Scientist: Which surface of the target, a nitrate reductase sequence from a Rhodospirillaceae bacterium, does this antibody Fv cover?

The target is: MFSNPKKQNADHTNRVKALVRDIWGIDEGVVIMVSELKCYEDGCPELETVVVLMDEGAQPKTIKINKCLSEIDVKTISSHCPA

The starting Fv is: VH: EVKLHQSGAELVNPGASVKISCKAPGYSIFFGAIEWVKQRPGHGLEWIGEIKLRSGRTNYNEKFKDKATFTADTSSNTAYMQLSSLTSDDSAVYYCAKNTLAYWGQGTTVTVSS VL: DIELTQSPSSMYASLGERVTITCKASQDIGEYLNWFQQKPGKSPKTLIYHAEVLKDGVPSRFSGSGSGQDYSLIISSLEFEDMGIYYCLQRYTLPRTFGGGTKLELK

Predicted structure:
Amino acid sequence: MFSNPKKQNADHTNRVKALVRDIWGIDEGVVIMVSELKCYEDGCPELETVVVLMDEGAQPKTIKINKCLSEIDVKTISSHCPA
Amino acid sequence: EVKLHQSGAELVNPGASVKISCKAPGYSIFFGAIEWVKQRPGHGLEWIGEIKLRSGRTNYNEKFKDKATFTADTSSNTAYMQLSSLTSDDSAVYYCAKNTLAYWGQGTTVTVSS
Amino acid sequence: DIELTQSPSSMYASLGERVTITCKASQDIGEYLNWFQQKPGKSPKTLIYHAEVLKDGVPSRFSGSGSGQDYSLIISSLEFEDMGIYYCLQRYTLPRTFGGGTKLELK
């Protein structure tokens, strides 16, 4: 059973934001941004997922995940939890 | 991988108060919650509550809302739990943890003398 | 509060044996359930996130399953180092609540 690719990406974005807030225990006062970007670095996959934690008055925290958005699952988020 | 460091063991008199510290390295404490857990000898684990440092919000387990008070010092990346009006039932190991109990401190033993 | 009932409360098992520990929630918790292992004198360690996700560094003989109200932790082939107390925790709602624990001892 296959989903529309456009809908699938939107679903994955919302899913990843929810996982990040839930798994990392992110404060509701913190904004979570998730983007899928082309990676131009040597040894990088074609696409990477970038998670940015933003809060008024604090320096943003960026976490890069060398997986495309559709490949991000609970295990991936769990293993990238910022210390 | 030690992520949280708690203050040392405490031996205290009944009726006194104690304040346990929980220090995390880096800036991650700003974005999440520090959670506190009680474990009595031979008993299981009890969730005391959490403090979300950025919003300033606390969530207390109702069982502990008159016993525990959470504070934090964001400049030192340190969370605190104060336990008041200590009785023998408060003798336990107390843990802090973060990121929905993913990273745990080493525990702080509190012993309330008889 | 959501009550978690673990079974059994304690058990003996032999090396190489398949061990199953269960956790029943008082309501549907949507797979928001974690499993922890605690060895004597140590802090709890997370084994399983979100009912089924193995934490990195945890041996592959551990697995989790379940949905709704019924969850299981499985050790496919028990090893000496697996002795300790196992706890489930629900993260569906506040307050967070733990199961009563399952003490696992070697026979």
């Amino acid at each position: 059973m296959f989903s529309n690719p456009k809908k699938q990406n939107a679903d994955h974005t919302n899913r990843v934001k929810a996982l990040v807030r839930d798994i990392w225990g992110i404060d509701e006062g913190v904004v979570i941004m998730v983007s899928e970007l082309k990676c131009y670095e040597d040894g990088c996959p074609e696409l990477e997922t970038v998670v940015v934690l933003m809060d008024e008055g604090a320096q943003p925290k960026t976490i890069k995940i060398n997986k495309c958005l559709s490949e991000i699952d609970v295990k991936t988020i769990s293993s990238h939890c910022p210390a | 991988e030690v992520k949280l460091h708690q203050s040392g063991a405490e031996l205290v008199n009944p009726g006194a108060s104690v304040k346990i510290s929980c220090k995390a390295p880096g800036y991650s404490i700003f974005f999440g919650a520090i959670e506190w857990v009680k474990q009595r000898p031979g008993h299981g684990l009890e969730w005391i509550g959490e403090i979300k440092l950025r919003s300033g919000r606390t969530n207390y387990n109702e069982k502990f809302k008159d016993k525990a008070t959470f504070t934090a010092d964001t400049s030192s990346n340190t969370a605190y739990m104060q336990l008041s009006s200590l009785t023998s039932d408060d003798s336990a190991v107390y843990y802090c943890a973060k990121n929905t109990l993913a990273y745990w401190g080493q525990g702080t033993t509190v012993t309330v003398s008889s | 509060d959501i009550e978690l009932t673990q079974s059994p409360s304690s058990m003996y098992a032999s090396l190489g044996e398949r061990v199953t520990i269960t956790c029943k929630a008082s309501q549907d918790i949507g797979e928001y359930l974690n499993w922890f292992q605690q060895k004597p004198g140590k802090s709890p360690k997370t084994l399983i996130y979100h009912a089924e996700v193995l934490k990195d560094g945890v041996p592959s003989r551990f697995s989790g399953s379940g949905s709704g109200q019924d969850y299981s932790l499985i050790i496919s082939s028990l090893e000496f180092e697996d002795m300790g107390i196992y706890y489930c925790l629900q993260r569906y709602t506040l307050p967070r609540t733990f199961g009563g624990g399952t003490k696992l001892e070697l026979k």

Colleague: It covers an acidic loop around Asp27 and Glu28, a neighbouring patch including Leu53 and Asp55, parts of the helices, and the tail from Cys81 to Ala83. All structures and binding effects here are predictions, not measurements. Binder residues carry H: or L: for the heavy or light chain, target residues have no prefix, and numbering is sequential along each chain.

Scientist: What does H:R54S do in CDR-H2?

Colleague: Predicted affinity falls. H:Arg54 forms a salt bridge with Asp55 and lies against Asp27, which its backbone also hydrogen-bonds. Losing the charge pair may matter in this setting, but the mutant cannot be placed reliably on the target.

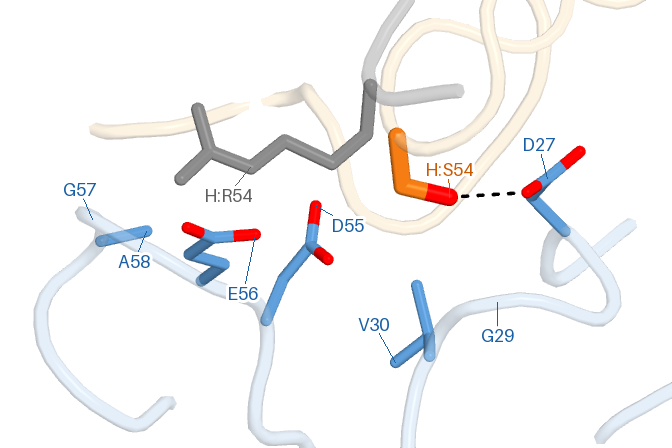
H:R54S near target Asp27 and Asp55, with the old side chain gray, the new one orange and target residues blue. The close-ups each come from a single predicted structure, whose polar contacts are dashed; the text follows the consensus of the predictions, so the two can differ.

Scientist: And H:F31Y/H:R54E?

Colleague: It ranks worse than the start. H:Phe31 in CDR-H1 rests on Val30, Leu53 and Lys61. Tyrosine adds a hydroxyl near that largely nonpolar patch, and glutamate could repel Asp55, but the mutant's pose is too uncertain to support either explanation.

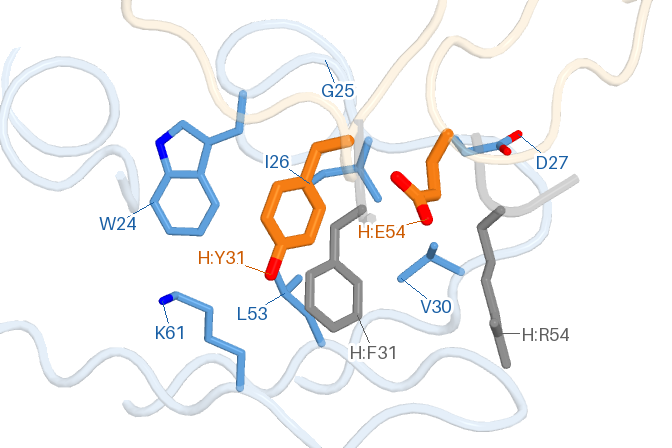
H:F31Y/H:R54E with target Asp27, Val30, Leu53 and Lys61.

Scientist: What about H:F30Y, also in CDR-H1?

Colleague: It brings a large predicted gain and becomes the parent sequence, the basis for further substitutions and comparisons. H:Phe30 has no stable contact, whereas tyrosine hydrogen-bonds to Asp55 and lies against it and Ala58. The hydroxyl probably anchors the ring. H:Phe31 also gains Met54 and Ala58, and H:Lys98 bonds to the Ala83 backbone.

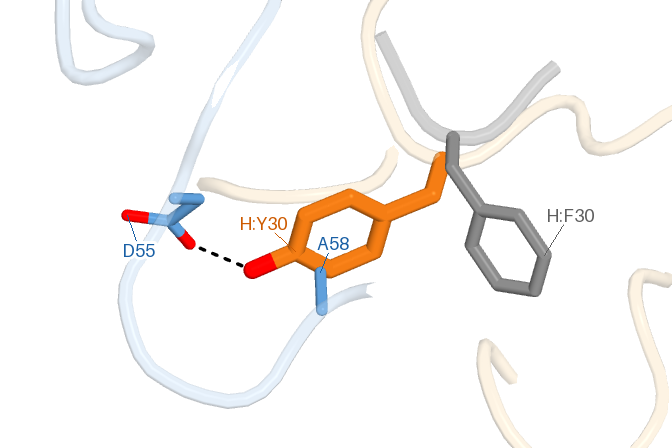
H:F30Y with target Asp55 and Ala58.

Scientist: How does H:R54Q/H:N99Y fare?

Colleague: It scores below the parent sequence. Glutamine replaces the Asp55 salt bridge with a hydrogen bond. In CDR-H3, tyrosine touches Trp24, Cys81 and Pro82 but lacks the bond from H:Asn99 to the Pro82 backbone. The backbone bond between H:Phe31 and Asp27 also goes. Either substitution could be responsible.

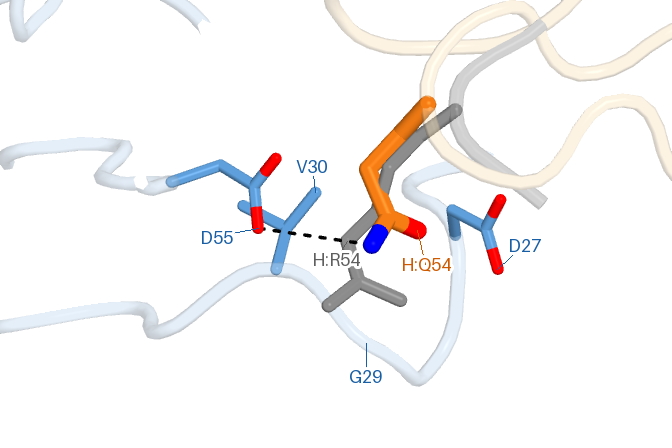
H:R54Q with target Asp27, Gly29 and Asp55.

Scientist: What happens with H:S55A/H:Y103E?

Colleague: The mutant is a poorer predicted binder. Alanine has no hydroxyl and gives up the hydrogen bonding between H:Ser55 and Asp27. In CDR-H3, H:Tyr103 bonds to the Cys81 backbone and leans on Pro82, while glutamate finds no lasting partner. The loss could arise at the loop, the tail or both.

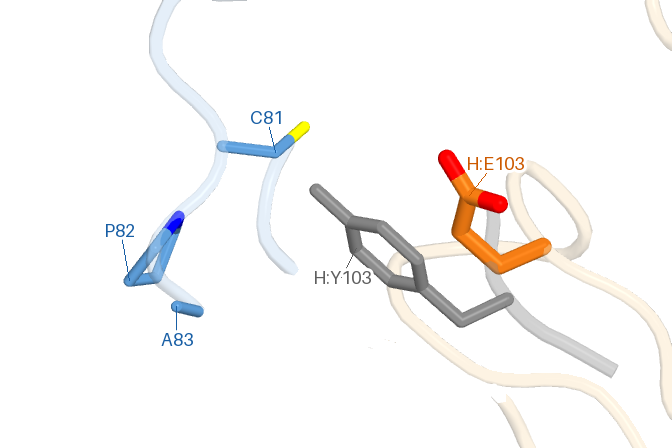
H:Y103E with target Cys81, Pro82 and Ala83.

Scientist: And H:R54S/L:R91W?

Colleague: Predicted affinity falls sharply. H:Arg54 loses its salt bridge to Asp55, and L:Arg91 in CDR-L3 loses its salt bridge and hydrogen bond to Asp22. Both replacements only graze the target. Removing both positive charges plausibly suits this acidic surface poorly, even though H:Arg57 picks up a bridge to Asp27.

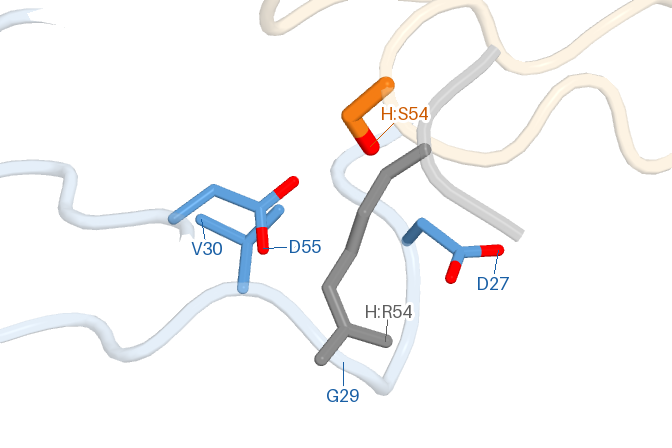
H:R54S with target Asp27, Val30 and Asp55.

Scientist: What comes of H:T100G/L:Y49I?

Colleague: A predicted loss. H:Thr100 in CDR-H3 hydrogen-bonds to the Ile23 backbone, and the framework residue L:Tyr49 sits against Ser78. Glycine and isoleucine hardly reach these helical residues, so the smaller side chains may leave that part of the interface loose.

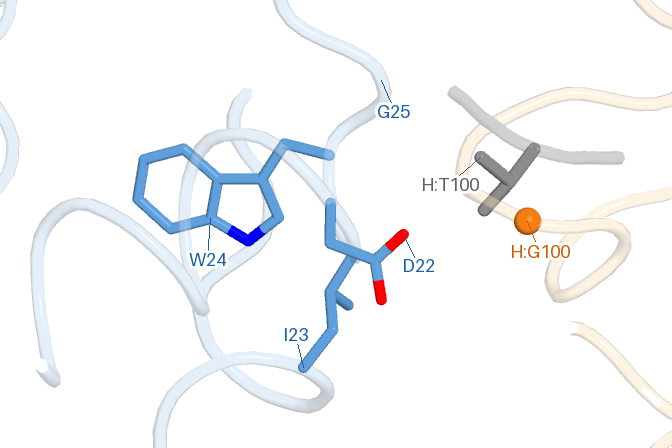
H:T100G with target Asp22, Ile23 and Trp24.

Scientist: How about H:Y103H?

Colleague: It ranks worse. Histidine keeps neither the tyrosine's bond to the Cys81 backbone nor its contact with Pro82. Since glutamate also loses them, the reach of the phenol ring and its hydroxyl seems useful in this parent sequence.

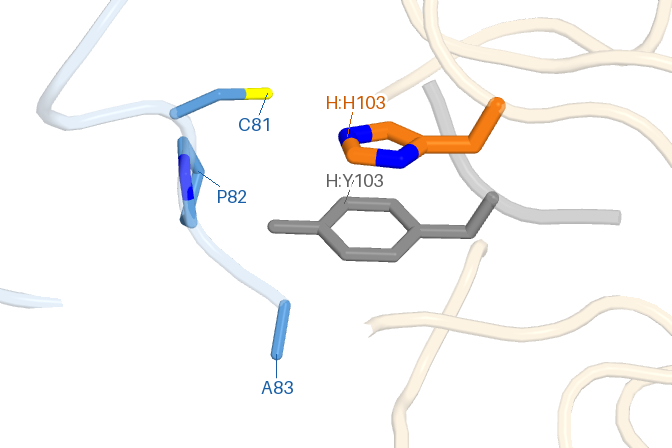
H:Y103H with target Cys81, Pro82 and Ala83.

Scientist: What does H:G32F/H:N99S do?

Colleague: Predicted affinity rises, and both substitutions join the parent sequence. H:Gly32 in CDR-H1 only skims the target, but phenylalanine reaches Trp24, Ile26, Leu53, Lys61 and Pro82. Serine keeps the asparagine's contacts with Cys81 and Pro82, and H:Ala33 gains a backbone bond to Gly25. Filling a mostly hydrophobic hollow is a likely benefit, though this pair alone cannot assign the credit.

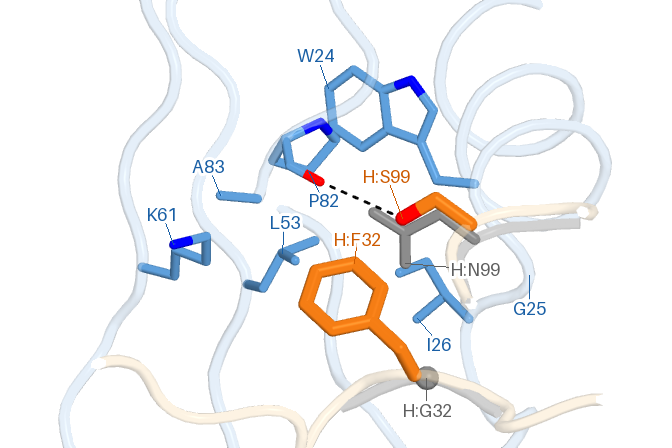
H:G32F/H:N99S with target Trp24, Ile26, Leu53 and Pro82.

Scientist: And H:F32S?

Colleague: It scores far below the parent sequence. Serine merely brushes Trp24, Gly25 and Ile26, and the ring's packing disappears. This isolates H:Phe32 as important, probably because it buries nonpolar surface that neither serine nor glycine can cover.

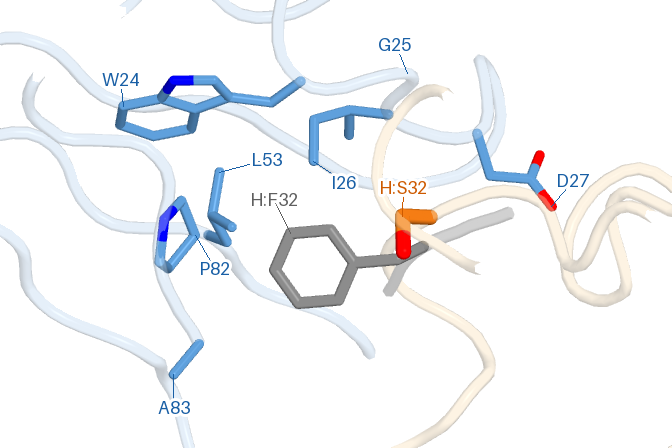
H:F32S with target Trp24, Ile26, Leu53 and Pro82.

Scientist: What is the result of H:Y30R/L:Y32G?

Colleague: Predicted affinity falls. Arginine makes a salt bridge with Asp55 and bonds to the Glu56 backbone, but gives up the tyrosine's close fit against Asp55 and Ala58. In CDR-L1, glycine removes faint contact with Asp22 and Val74. H:Ser99 also loses its bond to Pro82. The new charge pair apparently cannot offset the combined losses.

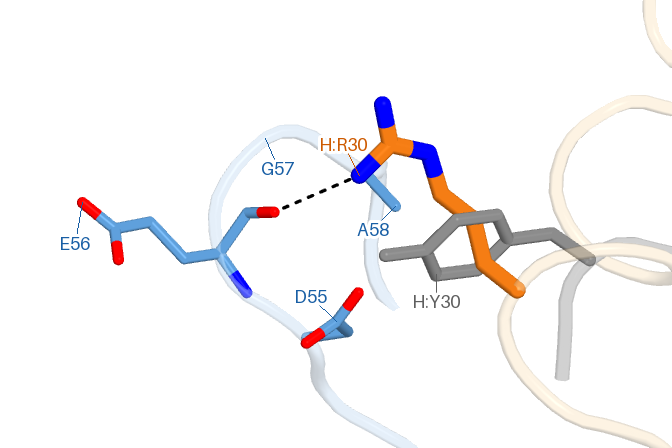
H:Y30R with target Asp55, Glu56 and Ala58.

Scientist: How does H:S55K compare?

Colleague: It is a far poorer predicted binder. H:Ser55 hydrogen-bonds to Asp27 through both backbone and side chain, whereas lysine scarcely meets it despite the complementary charge. Alanine loses the same bonds, which suggests that this site needs a short, well-placed hydroxyl.

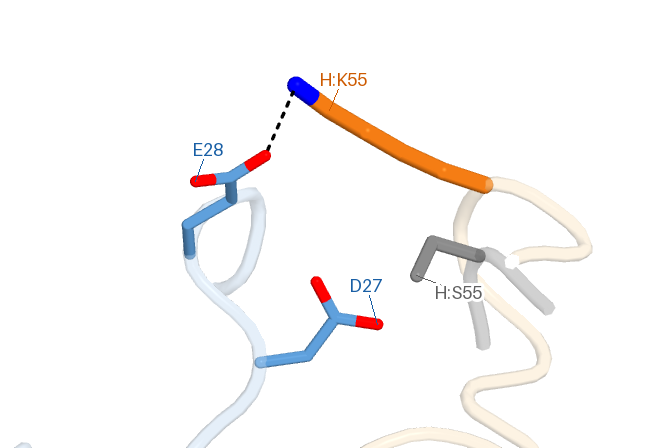
H:S55K with target Asp27 and Glu28.

Scientist: What about H:R57K in CDR-H2?

Colleague: Predicted affinity is essentially unchanged, and the parent sequence keeps arginine. Lysine loses the arginine's packing against Glu28 but preserves the salt bridge, so the charge seems to matter more than the shape.

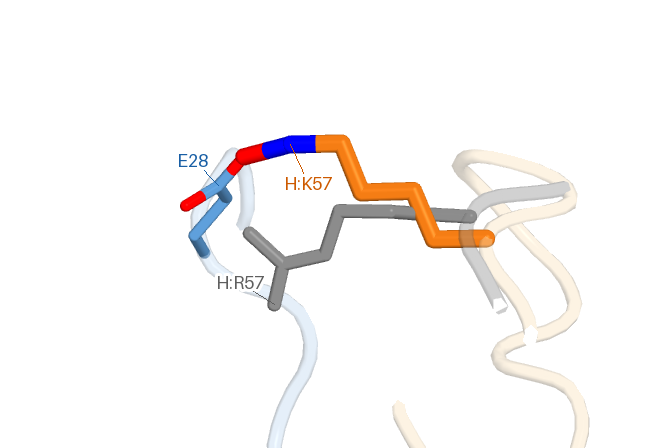
H:R57K with target Glu28.

Scientist: And H:F31V/H:R57N?

Colleague: That mutant ranks worse. Valine makes a backbone bond with Asp27 and touches Asp55, but abandons the ring's contacts with Val30, Leu53, Met54 and Lys61. Asparagine loses the Glu28 salt bridge, and H:Tyr30 lets go of Asp55. Lost bulk and lost charge may both contribute.

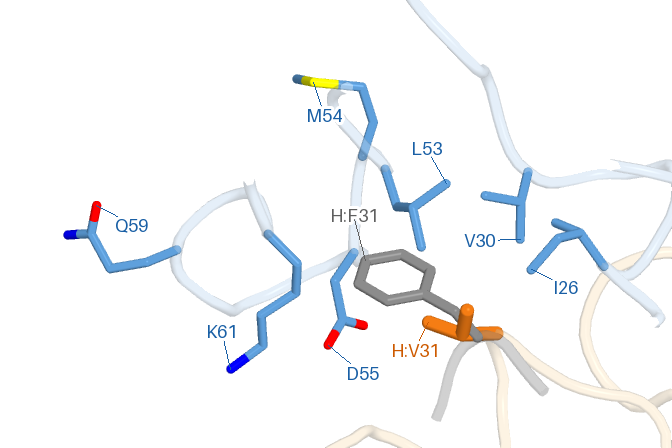
H:F31V with target Val30, Leu53, Met54, Asp55 and Lys61.

Scientist: What happens with H:A33K/H:K52G?

Colleague: It scores above the parent sequence and replaces it. H:Lys33 in CDR-H1 keeps the alanine's backbone bond to Gly25 and adds contact with Asp27, which glycine at H:52 in CDR-H2 largely vacates. H:Arg54 gains hydrogen bonds to Asp27 and the Glu28 backbone, although H:Phe32 loses Leu53 and Lys61. Relocating the lysine may let CDR-H2 settle against the acidic loop, but the individual effects are unresolved.

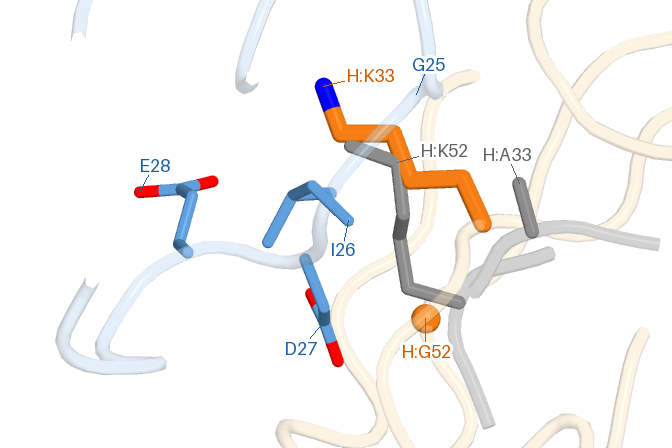
H:A33K/H:K52G with target Gly25, Asp27 and Glu28.

Scientist: How does H:K33A/H:R54N fare?

Colleague: The predicted loss is large. Alanine retains the Gly25 bond but drops the Asp27 contact. Asparagine hydrogen-bonds to Asp55 in place of the salt bridge and loses Glu28, Gly29 and Val30. With H:Lys52 already gone, too little positive charge may remain near the loop.

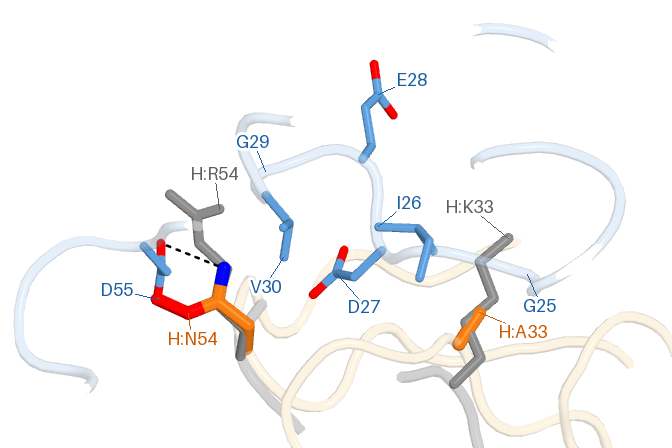
H:K33A/H:R54N with target Gly25, Asp27, Glu28 and Asp55.

Scientist: And H:R54S in this parent sequence?

Colleague: It ranks about level, so arginine stays. Serine gives up the salt bridge but keeps the backbone bond to Asp27, lies against that residue and hydrogen-bonds to Asp55. H:Ser99 gains a bond to the Trp24 backbone. The same substitution is a predicted loss in the starting Fv, so the need for arginine appears to depend on its surroundings. This also hints that losing H:Lys33 matters in the previous mutant, though asparagine and serine need not behave alike.

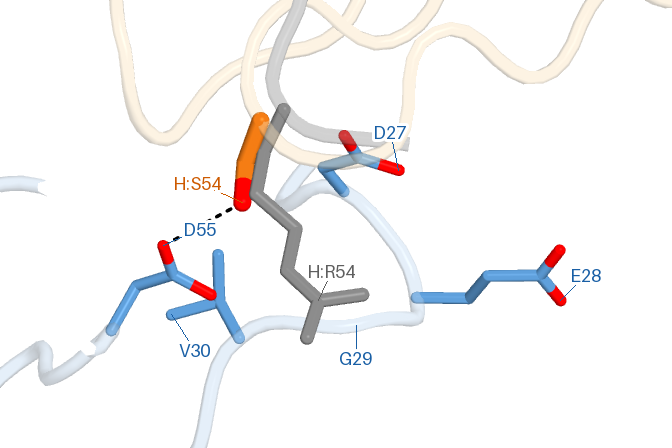
H:R54S with target Asp27, Glu28, Val30 and Asp55.

Scientist: Which design is best overall?

Colleague: The one carrying H:F30Y/H:G32F/H:A33K/H:K52G/H:N99S. It ranks far better than the start, and its interface is modelled with confidence.

Its sequence is: VH: EVKLHQSGAELVNPGASVKISCKAPGYSIYFFKIEWVKQRPGHGLEWIGEIGLRSGRTNYNEKFKDKATFTADTSSNTAYMQLSSLTSDDSAVYYCAKSTLAYWGQGTTVTVSS VL: DIELTQSPSSMYASLGERVTITCKASQDIGEYLNWFQQKPGKSPKTLIYHAEVLKDGVPSRFSGSGSGQDYSLIISSLEFEDMGIYYCLQRYTLPRTFGGGTKLELK

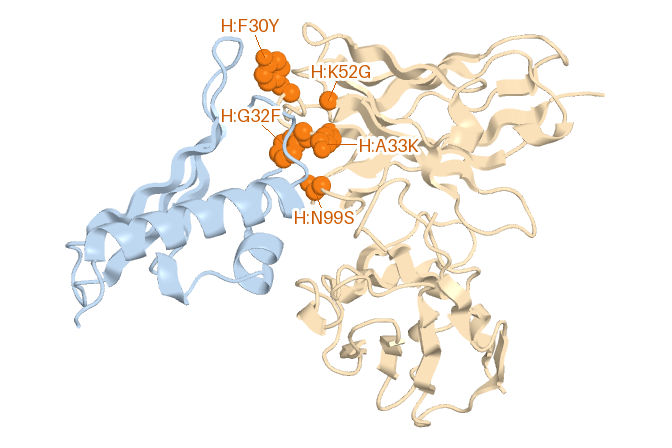
The whole final complex, with the target pale blue, the binder pale orange and side chains that differ from the start as orange spheres.

Scientist: So what does this target want from a binder?

Colleague: The predictions favor an aromatic run in CDR-H1. H:Tyr30 offers a hydroxyl to Asp55, H:Phe31 covers Val30, Leu53 and Met54, and H:Phe32 fits against Trp24, Ile26 and Pro82.

Along the acidic loop, they favor well-placed hydrogen bonds and positive charge: H:Ser55 at Asp27, H:Lys33 paired with H:Gly52, and arginine or lysine at H:57 for Glu28. H:Arg54 bridges to Asp55, though serine does about as well in the final setting. Around the edge, L:Arg91 pairs with Asp22, H:Thr100 and H:Lys98 bond to the backbones of Ile23 and Pro82, and L:Tyr49, L:His50 and L:Val53 rest on the helix spanning Val74 to Ser78.

The clearest things to avoid are a small polar residue at H:32, lysine at H:55 and histidine in place of H:Tyr103. Combinations that strip positive charge from the acidic surface also rank poorly, but added charge does not appear to make up for a side chain that no longer fits.